The target is a DUF2726 domain-containing protein from Thiomicrorhabdus.

Target sequence: MRLSTSYKAKKQLLSGSESQLYQQLKEIGGTDMHVMPKQSLDHLIEPNINQWERNSGWESLQAQIREHVIDFVICDKEWNIICAIAYIDSNKNERVDPVVINSLDSASVPLITLYSHKDYTSDELADFIAHEVQRVL

Starting binder sequence: MTEEEKELRRAIFELFEELREVSGMSAVEAFRALAPLYSFALALIRERRRKKRKRKKKKKKKKK

Predicted complex (target, then binder):
């Protein structure tokens, strides 16, 4: 038998429950918003320091967030970020990593946490998003 | 994100409950109405800022 270092495609990008949530988020956004699944955190935020100063640490700080994936991001028509959504698999006893929470909070990016064991209506989701966007300073 | 932009976001989305209660909109309808308004207002603030910076650069060149 010969060992290989090649790669294979995953079956699907989104699970069944993630696909259902995606469709609800699209309903909420209508035609004027973009719903972007599985975005690296470094697509949303960057260190608030001068990248080109010698020994700034910018690259090291950005690398710390690059491995974190945000399950969904909602942008407006002009691609301004409205909010980030974490979708937690309730069966795995997981929680949002403090790095994600703290970095998004420092950047004033609203974060909504949702759970796979709950059934959300589109109105409930819109309500959660609107209140969190309104609350974040 | 600037403090002005954060205050704009807050002010616009504070209207959410009024749209729901006064106008009878669903949460989905209210959210759909407010997000584009925020996007439009944000674009205006950023354009005003861009014009202000151009005027300051022009003044610095003349002063030298």
């Amino acid at each position: 038998m010969r060992l290989s270092t090649s790669y294979k495609a995953k079956k699907q990008l989104l699970s069944g429950s993630e696909s259902q949530l995606y469709q609800q988020l699209k309903e909420i956004g209508g035609t004027d918003m973009h719903v972007m699944p599985k975005q690296s955190l470094d697509h949303l935020i960057e260190p608030n320091i001068n990248q080109w100063e010698r020994n700034s640490g910018w690259e090291s700080l950005q690398a710390q967030i690059r491995e974190h994936v945000i399950d969904f991001v909602i942008c407006d028509k002009e691609w301004n970020i409205i909010c980030a959504i974490a979708y937690i698999d309730s069966n795995k006893n997981e929680r949002v990593d403090p790095v994600v929470i703290n970095s998004l909070d420092s950047a004033s990016v609203p974060l909504i946490t949702l759970y796979s064991h709950k059934d959300y209506t589109s109105d409930e989701l819109a309500d959660f998003i609107a209140h969190e966007v309104q609350r974040v300073l | 994100m600037t403090e002005e932009e954060k205050e704009l976001r807050r002010a616009i989305f504070e209207l959410f409950e009024e749209l729901r209660e006064v106008s009878g909109m669903s949460a989905v309808e209210a959210f759909r109405a407010l997000a584009p308004l925020y996007s439009f207002a944000l674009a205006l603030i950023r354009e005003r800022r861009r014009k202000k910076r151009k005027r300051k650069k022009k003044k610095k060149k003349k002063k030298k």

All structures and binding outcomes here are predictions from modeled complexes, not measurements.

The first round made the swaps R9K/R10E in the binder's first helix and scored far above the starting design. R9 had hydrogen-bonded to the backbone of target S108 and V136, and R10 had rested against target L137. Afterward K9 lay against L137 and E10 had no lasting contact. The whole binder shifted: K6 left the target, while R20 gained a salt bridge to target D123. The gain may reflect this repositioning more than either side chain. This design became the baseline.

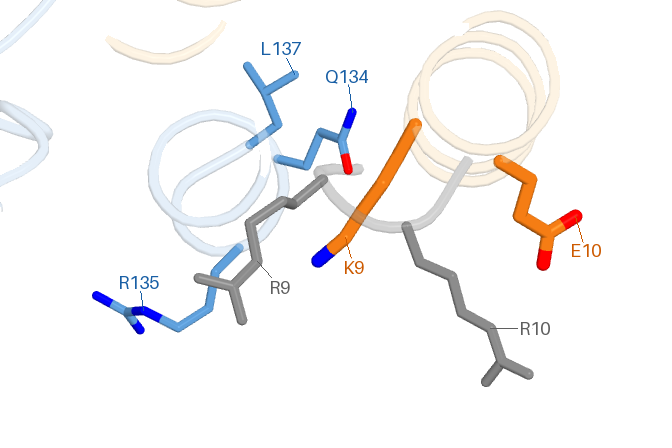
R9K/R10E near target Q134, R135 and L137, with the old binder overlaid on the new pose, old side chains in gray, new ones in orange and target residues in blue. Dashes in these pictures mark polar contacts in a single prediction; only those that persist from model to model count as bonds in the text.

Next came F16Y/Y38I, which was predicted to be neutral. In the first helix, Y16 kept the phenylalanine's contact with target A130 and traded target H131 for a hydrogen bond to D127. In the second, I38 still touched target V133 but lost the tyrosine's contact with A130 and its hydrogen bond to Q134. Gain and loss may have canceled, and the baseline stayed.

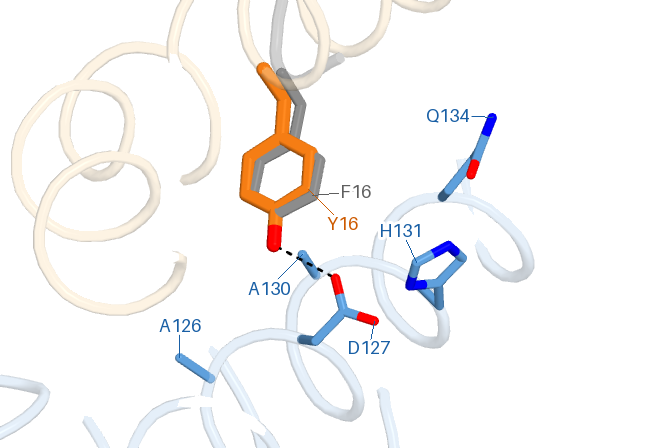
F16Y beside target D127, A130 and H131.

F31D/R53V was strongly disfavored by the calculation, which could not place the binder reliably. F31, in the second helix, had sat among target I28, M33, I129 and A130, whereas R53 only grazed target N48. Putting a carboxylate into that hydrophobic patch was the likelier cause, since burying a charge is costly.

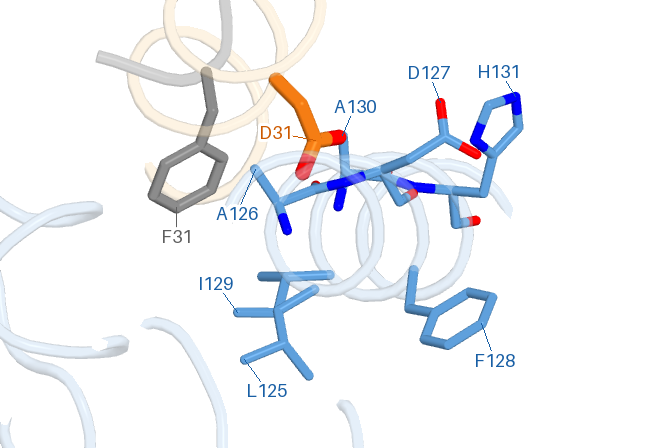
F31D near target A126, I129 and A130, with the variant overlaid on the earlier pose.

With I45F/R46A, farther along the second helix, the design scored level with the baseline and was not kept. F45 met target L137 as the isoleucine had. A46 gave up the arginine's hydrogen bonds to the backbone of target I81 and S108, which suggests that those bonds were dispensable.

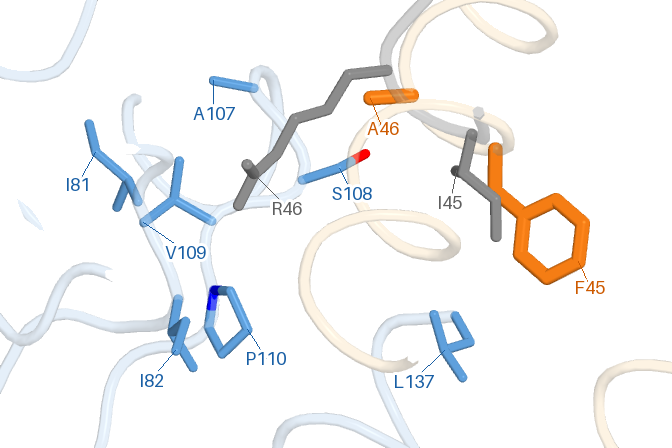
I45F/R46A near target I81, S108 and L137.

F31M/A41G/L42N was computed to be highly unfavorable. M31 reached the same target residues as F31, but G41 lost its contact with target L137. N42 abandoned the leucine's hydrophobic site among target I82, P110, V133 and L137 for N80, and the binder shifted. Losing nonpolar surface at 41 and 42 is a plausible cause, though flexible methionine may also replace a ring poorly.

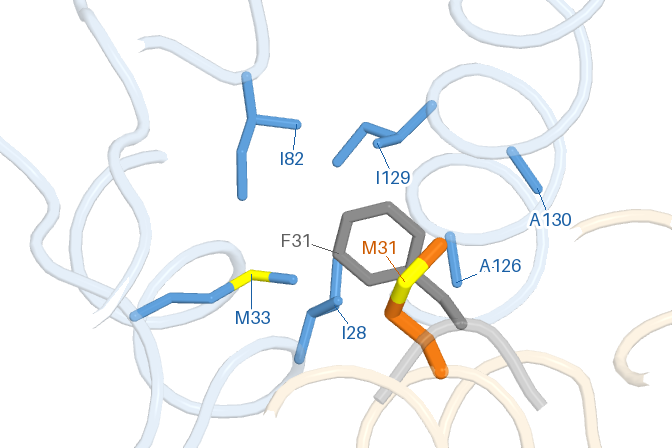
F31M among target I28, M33, I129 and A130.

The swaps I12F/S26P/V28F scored far below the baseline and left the binding geometry uncertain. I12 had touched target L137, and S26, in the loop between the helices, had skimmed target D123. V28 had nestled against target I28, S122 and A126, with its backbone bonded to D123. Crowding by either ring, or a loop distorted by proline, could account for the result.

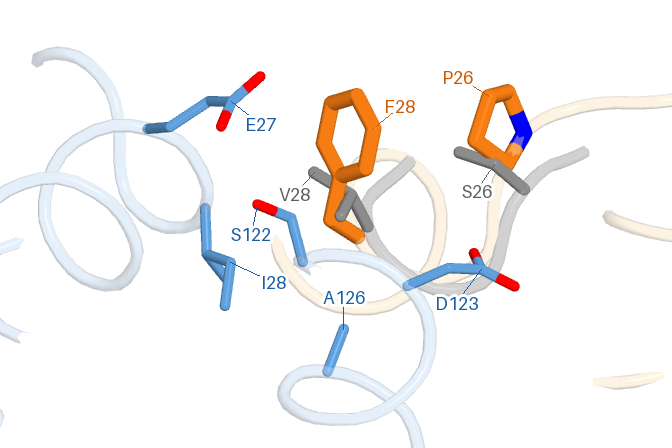
S26P/V28F near target I28, S122, D123 and A126.

S26D/F31K/A41V was predicted to be severely deleterious, and no trustworthy complex emerged. Lysine at 31 probably suited the hydrophobic patch no better than aspartate had. However, D26 also added an acid near target D123, and V41 added bulk beside target L137, so the blame cannot be assigned.

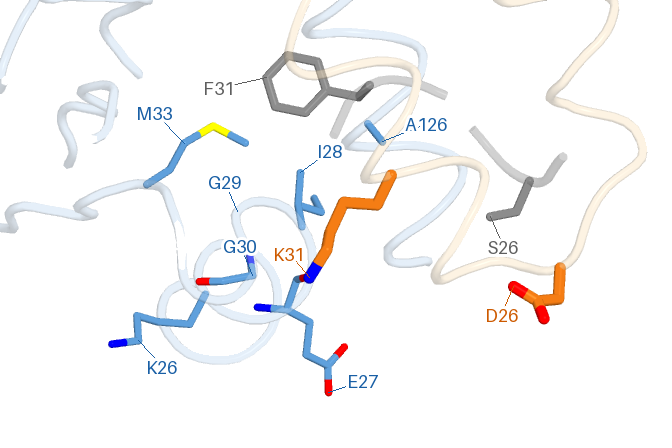
S26D/F31K near target E27, I28 and M33, with the variant overlaid on the earlier pose.

The calculation heavily disfavored A27Q/L42F. At the start of the second helix, Q27 kept the backbone hydrogen bond to target D123 but lost the alanine's contact with A126. F42 retained target P110, V133 and L137 but not I82, and the salt bridge from R20 to D123 disappeared. Both larger side chains may have fitted poorly into close quarters.

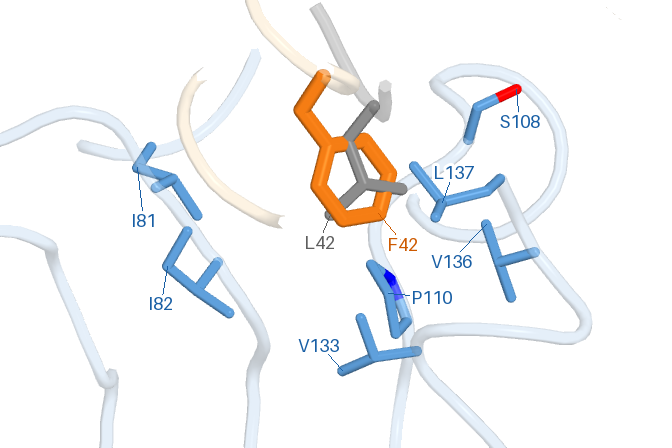
L42F near target I82, P110, V133 and L137.

V28I/Y38I was predicted to diminish binding sharply. The new isoleucine at 28 gained contact with target E27 and D123 but lost A126, while I38 again lacked the bond to target Q134. Farther along, L42 lost target V133 and I45 lost L137. Y38I had appeared in a neutral round, so suspicion falls on the extra bulk at 28, although F16Y may have masked a cost there.

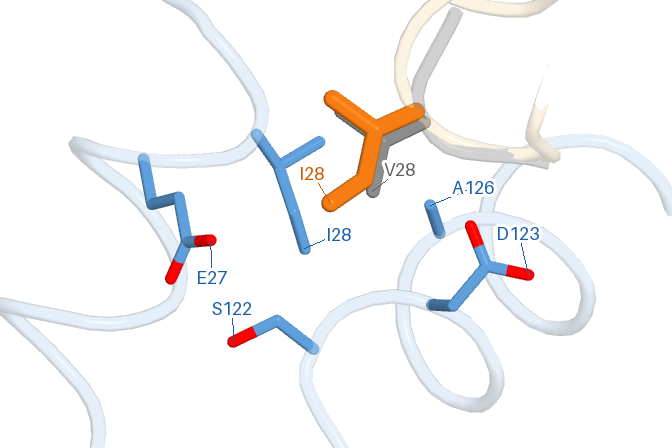
V28I beside target E27, I28, S122 and D123.

In the tenth round, F13T/F16Y/I45L was predicted to boost binding. T13, like F13, only brushed target Q134. Y16 again offered its hydroxyl to target D127, this time with Y38 intact. L45 spread across target S108, V136 and L137, where the isoleucine had reached only L137. The hydrogen bond and broader packing are both plausible contributors, and all three swaps entered the new baseline.

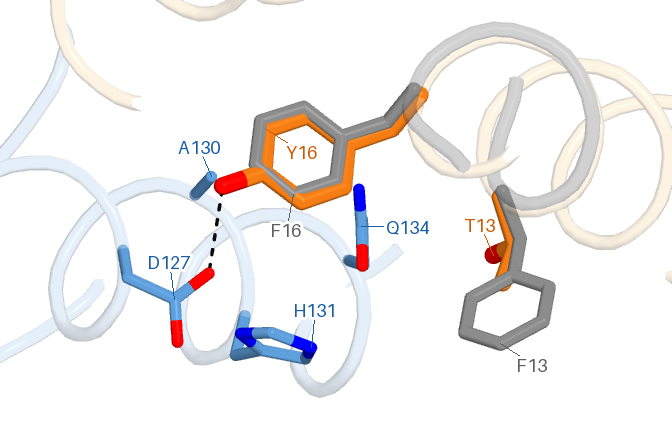
F13T/F16Y near target D127, A130, H131 and Q134.

A43N/K57E was computed to be neither favorable nor unfavorable, leaving the baseline in place. N43, in the second helix, made a hydrogen bond to target N80, where alanine had no regular partner. Position 57, in the charged tail, merely went from grazing target E53 to grazing N48. A bond at the rim competes with water, which may explain the lack of benefit.

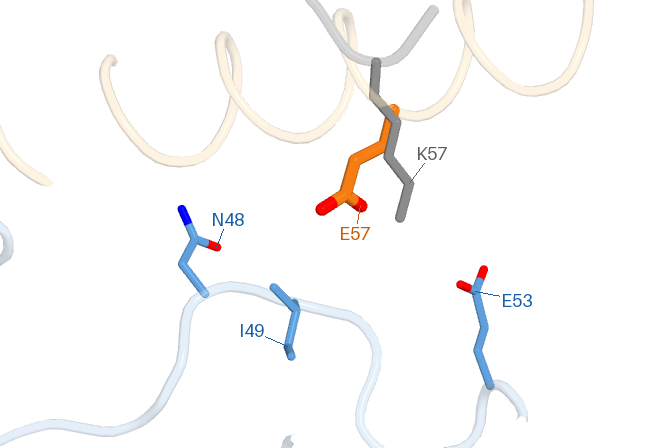
K57E near target N48 and E53.

E17A/R49I/K57E also scored on a par with the baseline and was set aside. Position 17 had no persistent contact either way, and 57 stayed peripheral. R49 had hydrogen-bonded to target S108 and the backbone of D105, while its replacement bonded through its own backbone to target N48. R53 also gained a bond to N48, so this end of the helix seemed able to find alternative partners.

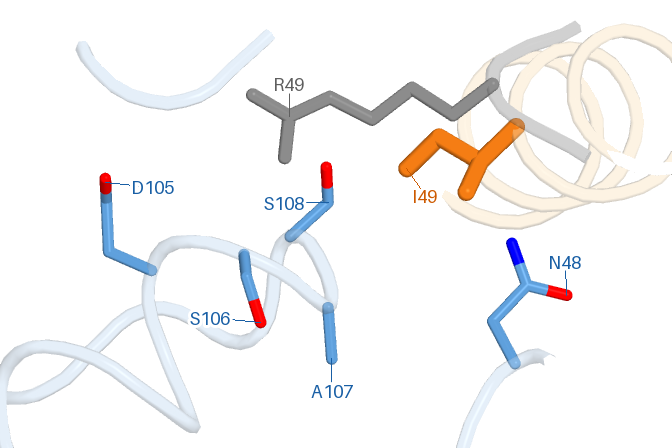
R49I near target N48, D105 and S108.

A27G/R46E/K57E was predicted to be deleterious. G27 kept the backbone bond to target D123 but lost the alanine's packing against D123, A126 and D127. E46 could not donate hydrogen bonds to the backbone of target I81 and S108, and E57 drifted clear. Since K57E had been tolerated in other combinations, the missing methyl group and the acid at 46 were the likelier causes.

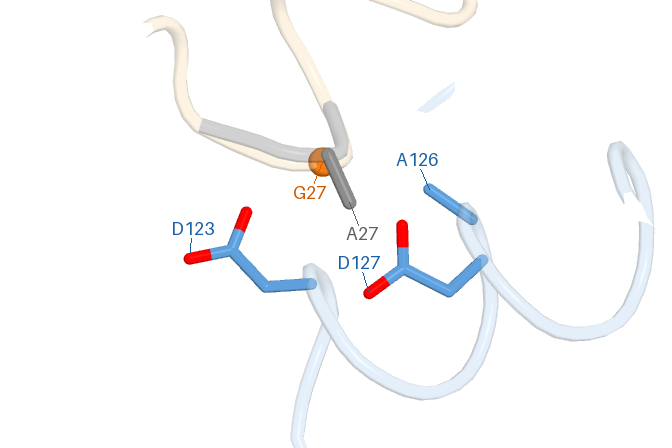
A27G beside target D123, A126 and D127.

The pair L45E/R46E scored below the baseline. E45 only skimmed target S108, V136 and L137, where leucine had fitted closely, and E46 again lost the arginine's bonds. Because alanine had been tolerated at 46, any harm there probably came from placing a negative charge near backbone carbonyls. The acid at 45 was also a poor chemical match for its largely nonpolar neighbors.

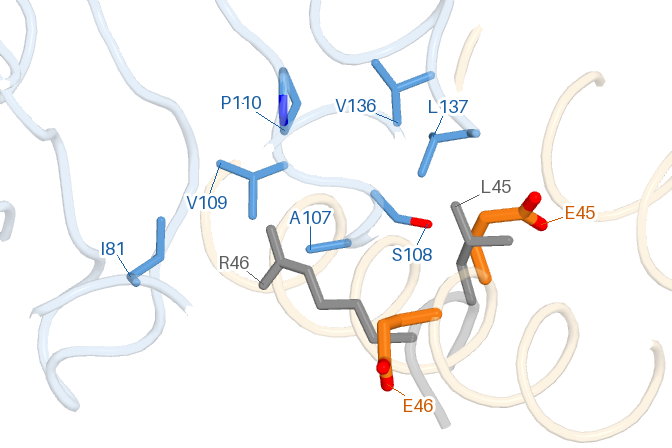
L45E/R46E near target I81, S108, V136 and L137.

Y16V/A27S/Y38H was computed to be very unfavorable, with no dependable arrangement of the complex. The swaps removed both tyrosines that had flanked target A130 and bonded to D127 and Q134, and put a hydroxyl into the tight site at 27. The smaller replacements for tyrosine probably covered less of the target helix, but the individual effects could not be separated.

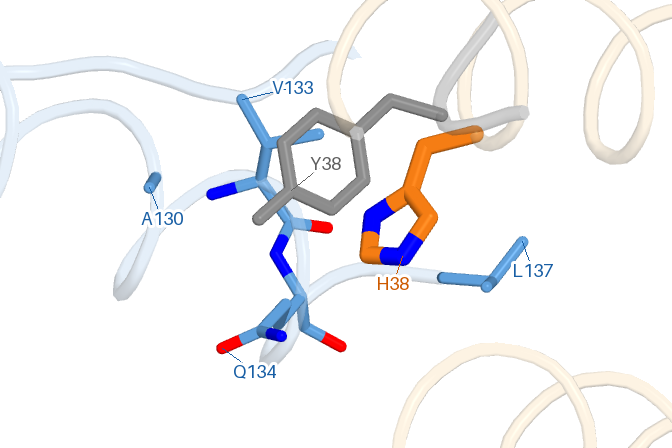
Y38H near target A130, V133 and Q134.

For R46Q/R55Q the prediction was neutral, so the baseline held. Q46 preserved a hydrogen bond to the backbone of target S108 but not I81, and position 55 stayed away from the target. Together with the alanine result, this suggests that 46 did not need a positive charge.

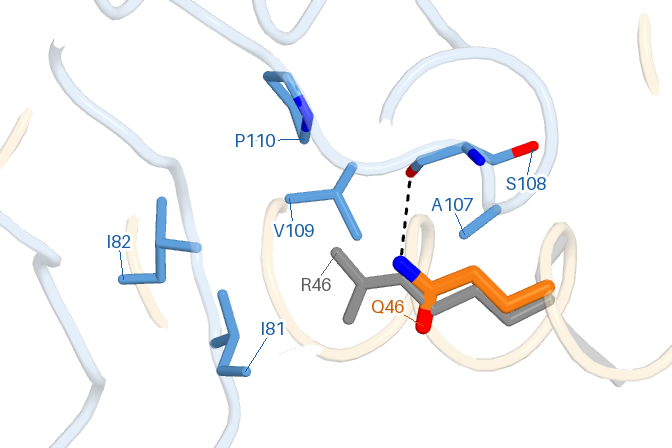
R46Q near target I81 and S108.

F31L/L42V/R49T was predicted to diminish binding greatly. L31 gained target A126 but lost I28, and V42 retained only target P110 from the leucine's site. T49 lost the bonds to target D105 and S108, and R46 lost its backbone partners too. As R49 had been replaceable before, underfilling the hydrophobic sites at 31 and 42 is the more likely explanation.

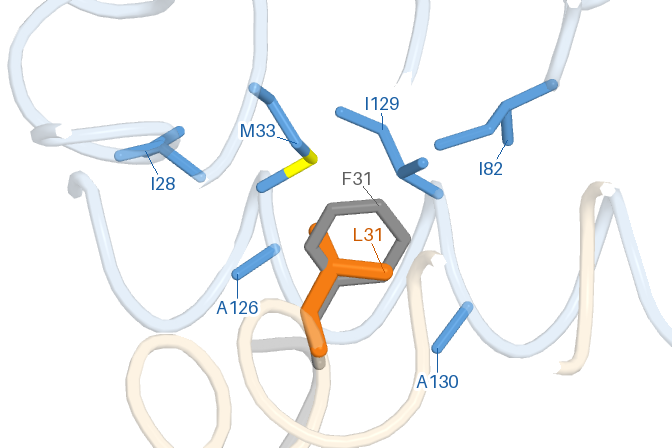
F31L among target I28, M33, A126, I129 and A130.

A27L/S39P/R49L scored well below the baseline, by a large margin. L27 lost contact with target A126, and L49 only brushed target S108. P39 touched target D76, N80 and I82 but lacked the serine's hydrogen bond to D76, and neighboring Y38 lost its bond to target Q134. Proline in mid-helix may have disturbed the binding face, and leucine may have been too large at 27.

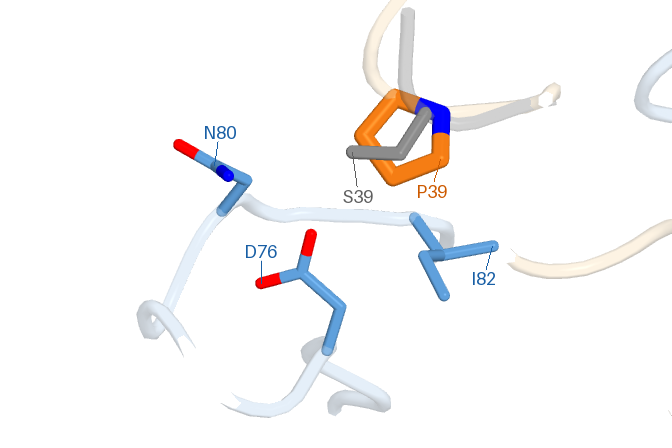
S39P near target D76, N80 and I82.

The best design overall came from the tenth round. It carried R9K/R10E/F13T/F16Y/I45L, scored far above the start and had a confidently modeled interface.

Final binder sequence: MTEEEKELKEAITELYEELREVSGMSAVEAFRALAPLYSFALALLRERRRKKRKRKKKKKKKKK

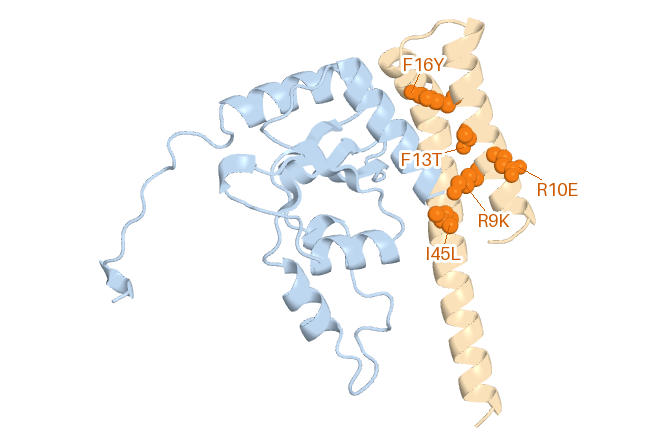
The final complex, with the target in pale blue, the binder in pale orange and the side chains changed from the start as orange spheres.

The predictions favor a binder whose second helix fills two hydrophobic sites: phenylalanine at 31 against target I28, M33, I129 and A130, and leucine at 42 against target I82, P110, V133 and L137. They also favor small nonpolar residues at the start of that helix, where the backbone of A27 and V28 bonds to target D123. Every variant altering one of these four positions scored lower, though always alongside other swaps.

Around this core, the best model had leucine at 45 against target V136 and L137, tyrosines at 16 and 38 bonding to target D127 and Q134, and serine at 39 bonding to target D76. It also kept K9/E10, the pair that accompanied the large early gain. Binder positions 17, 43, 55 and 57 appeared permissive, and the arginines at 46 and 49 could be replaced in some combinations.

The predictions argue against charge at 31, resizing the side chains at 27, 28, 31 or 42, acids at 45 or 46, and proline within the binding helix. On the whole, they favor a close hydrophobic fit over extra hydrogen bonds at the rim.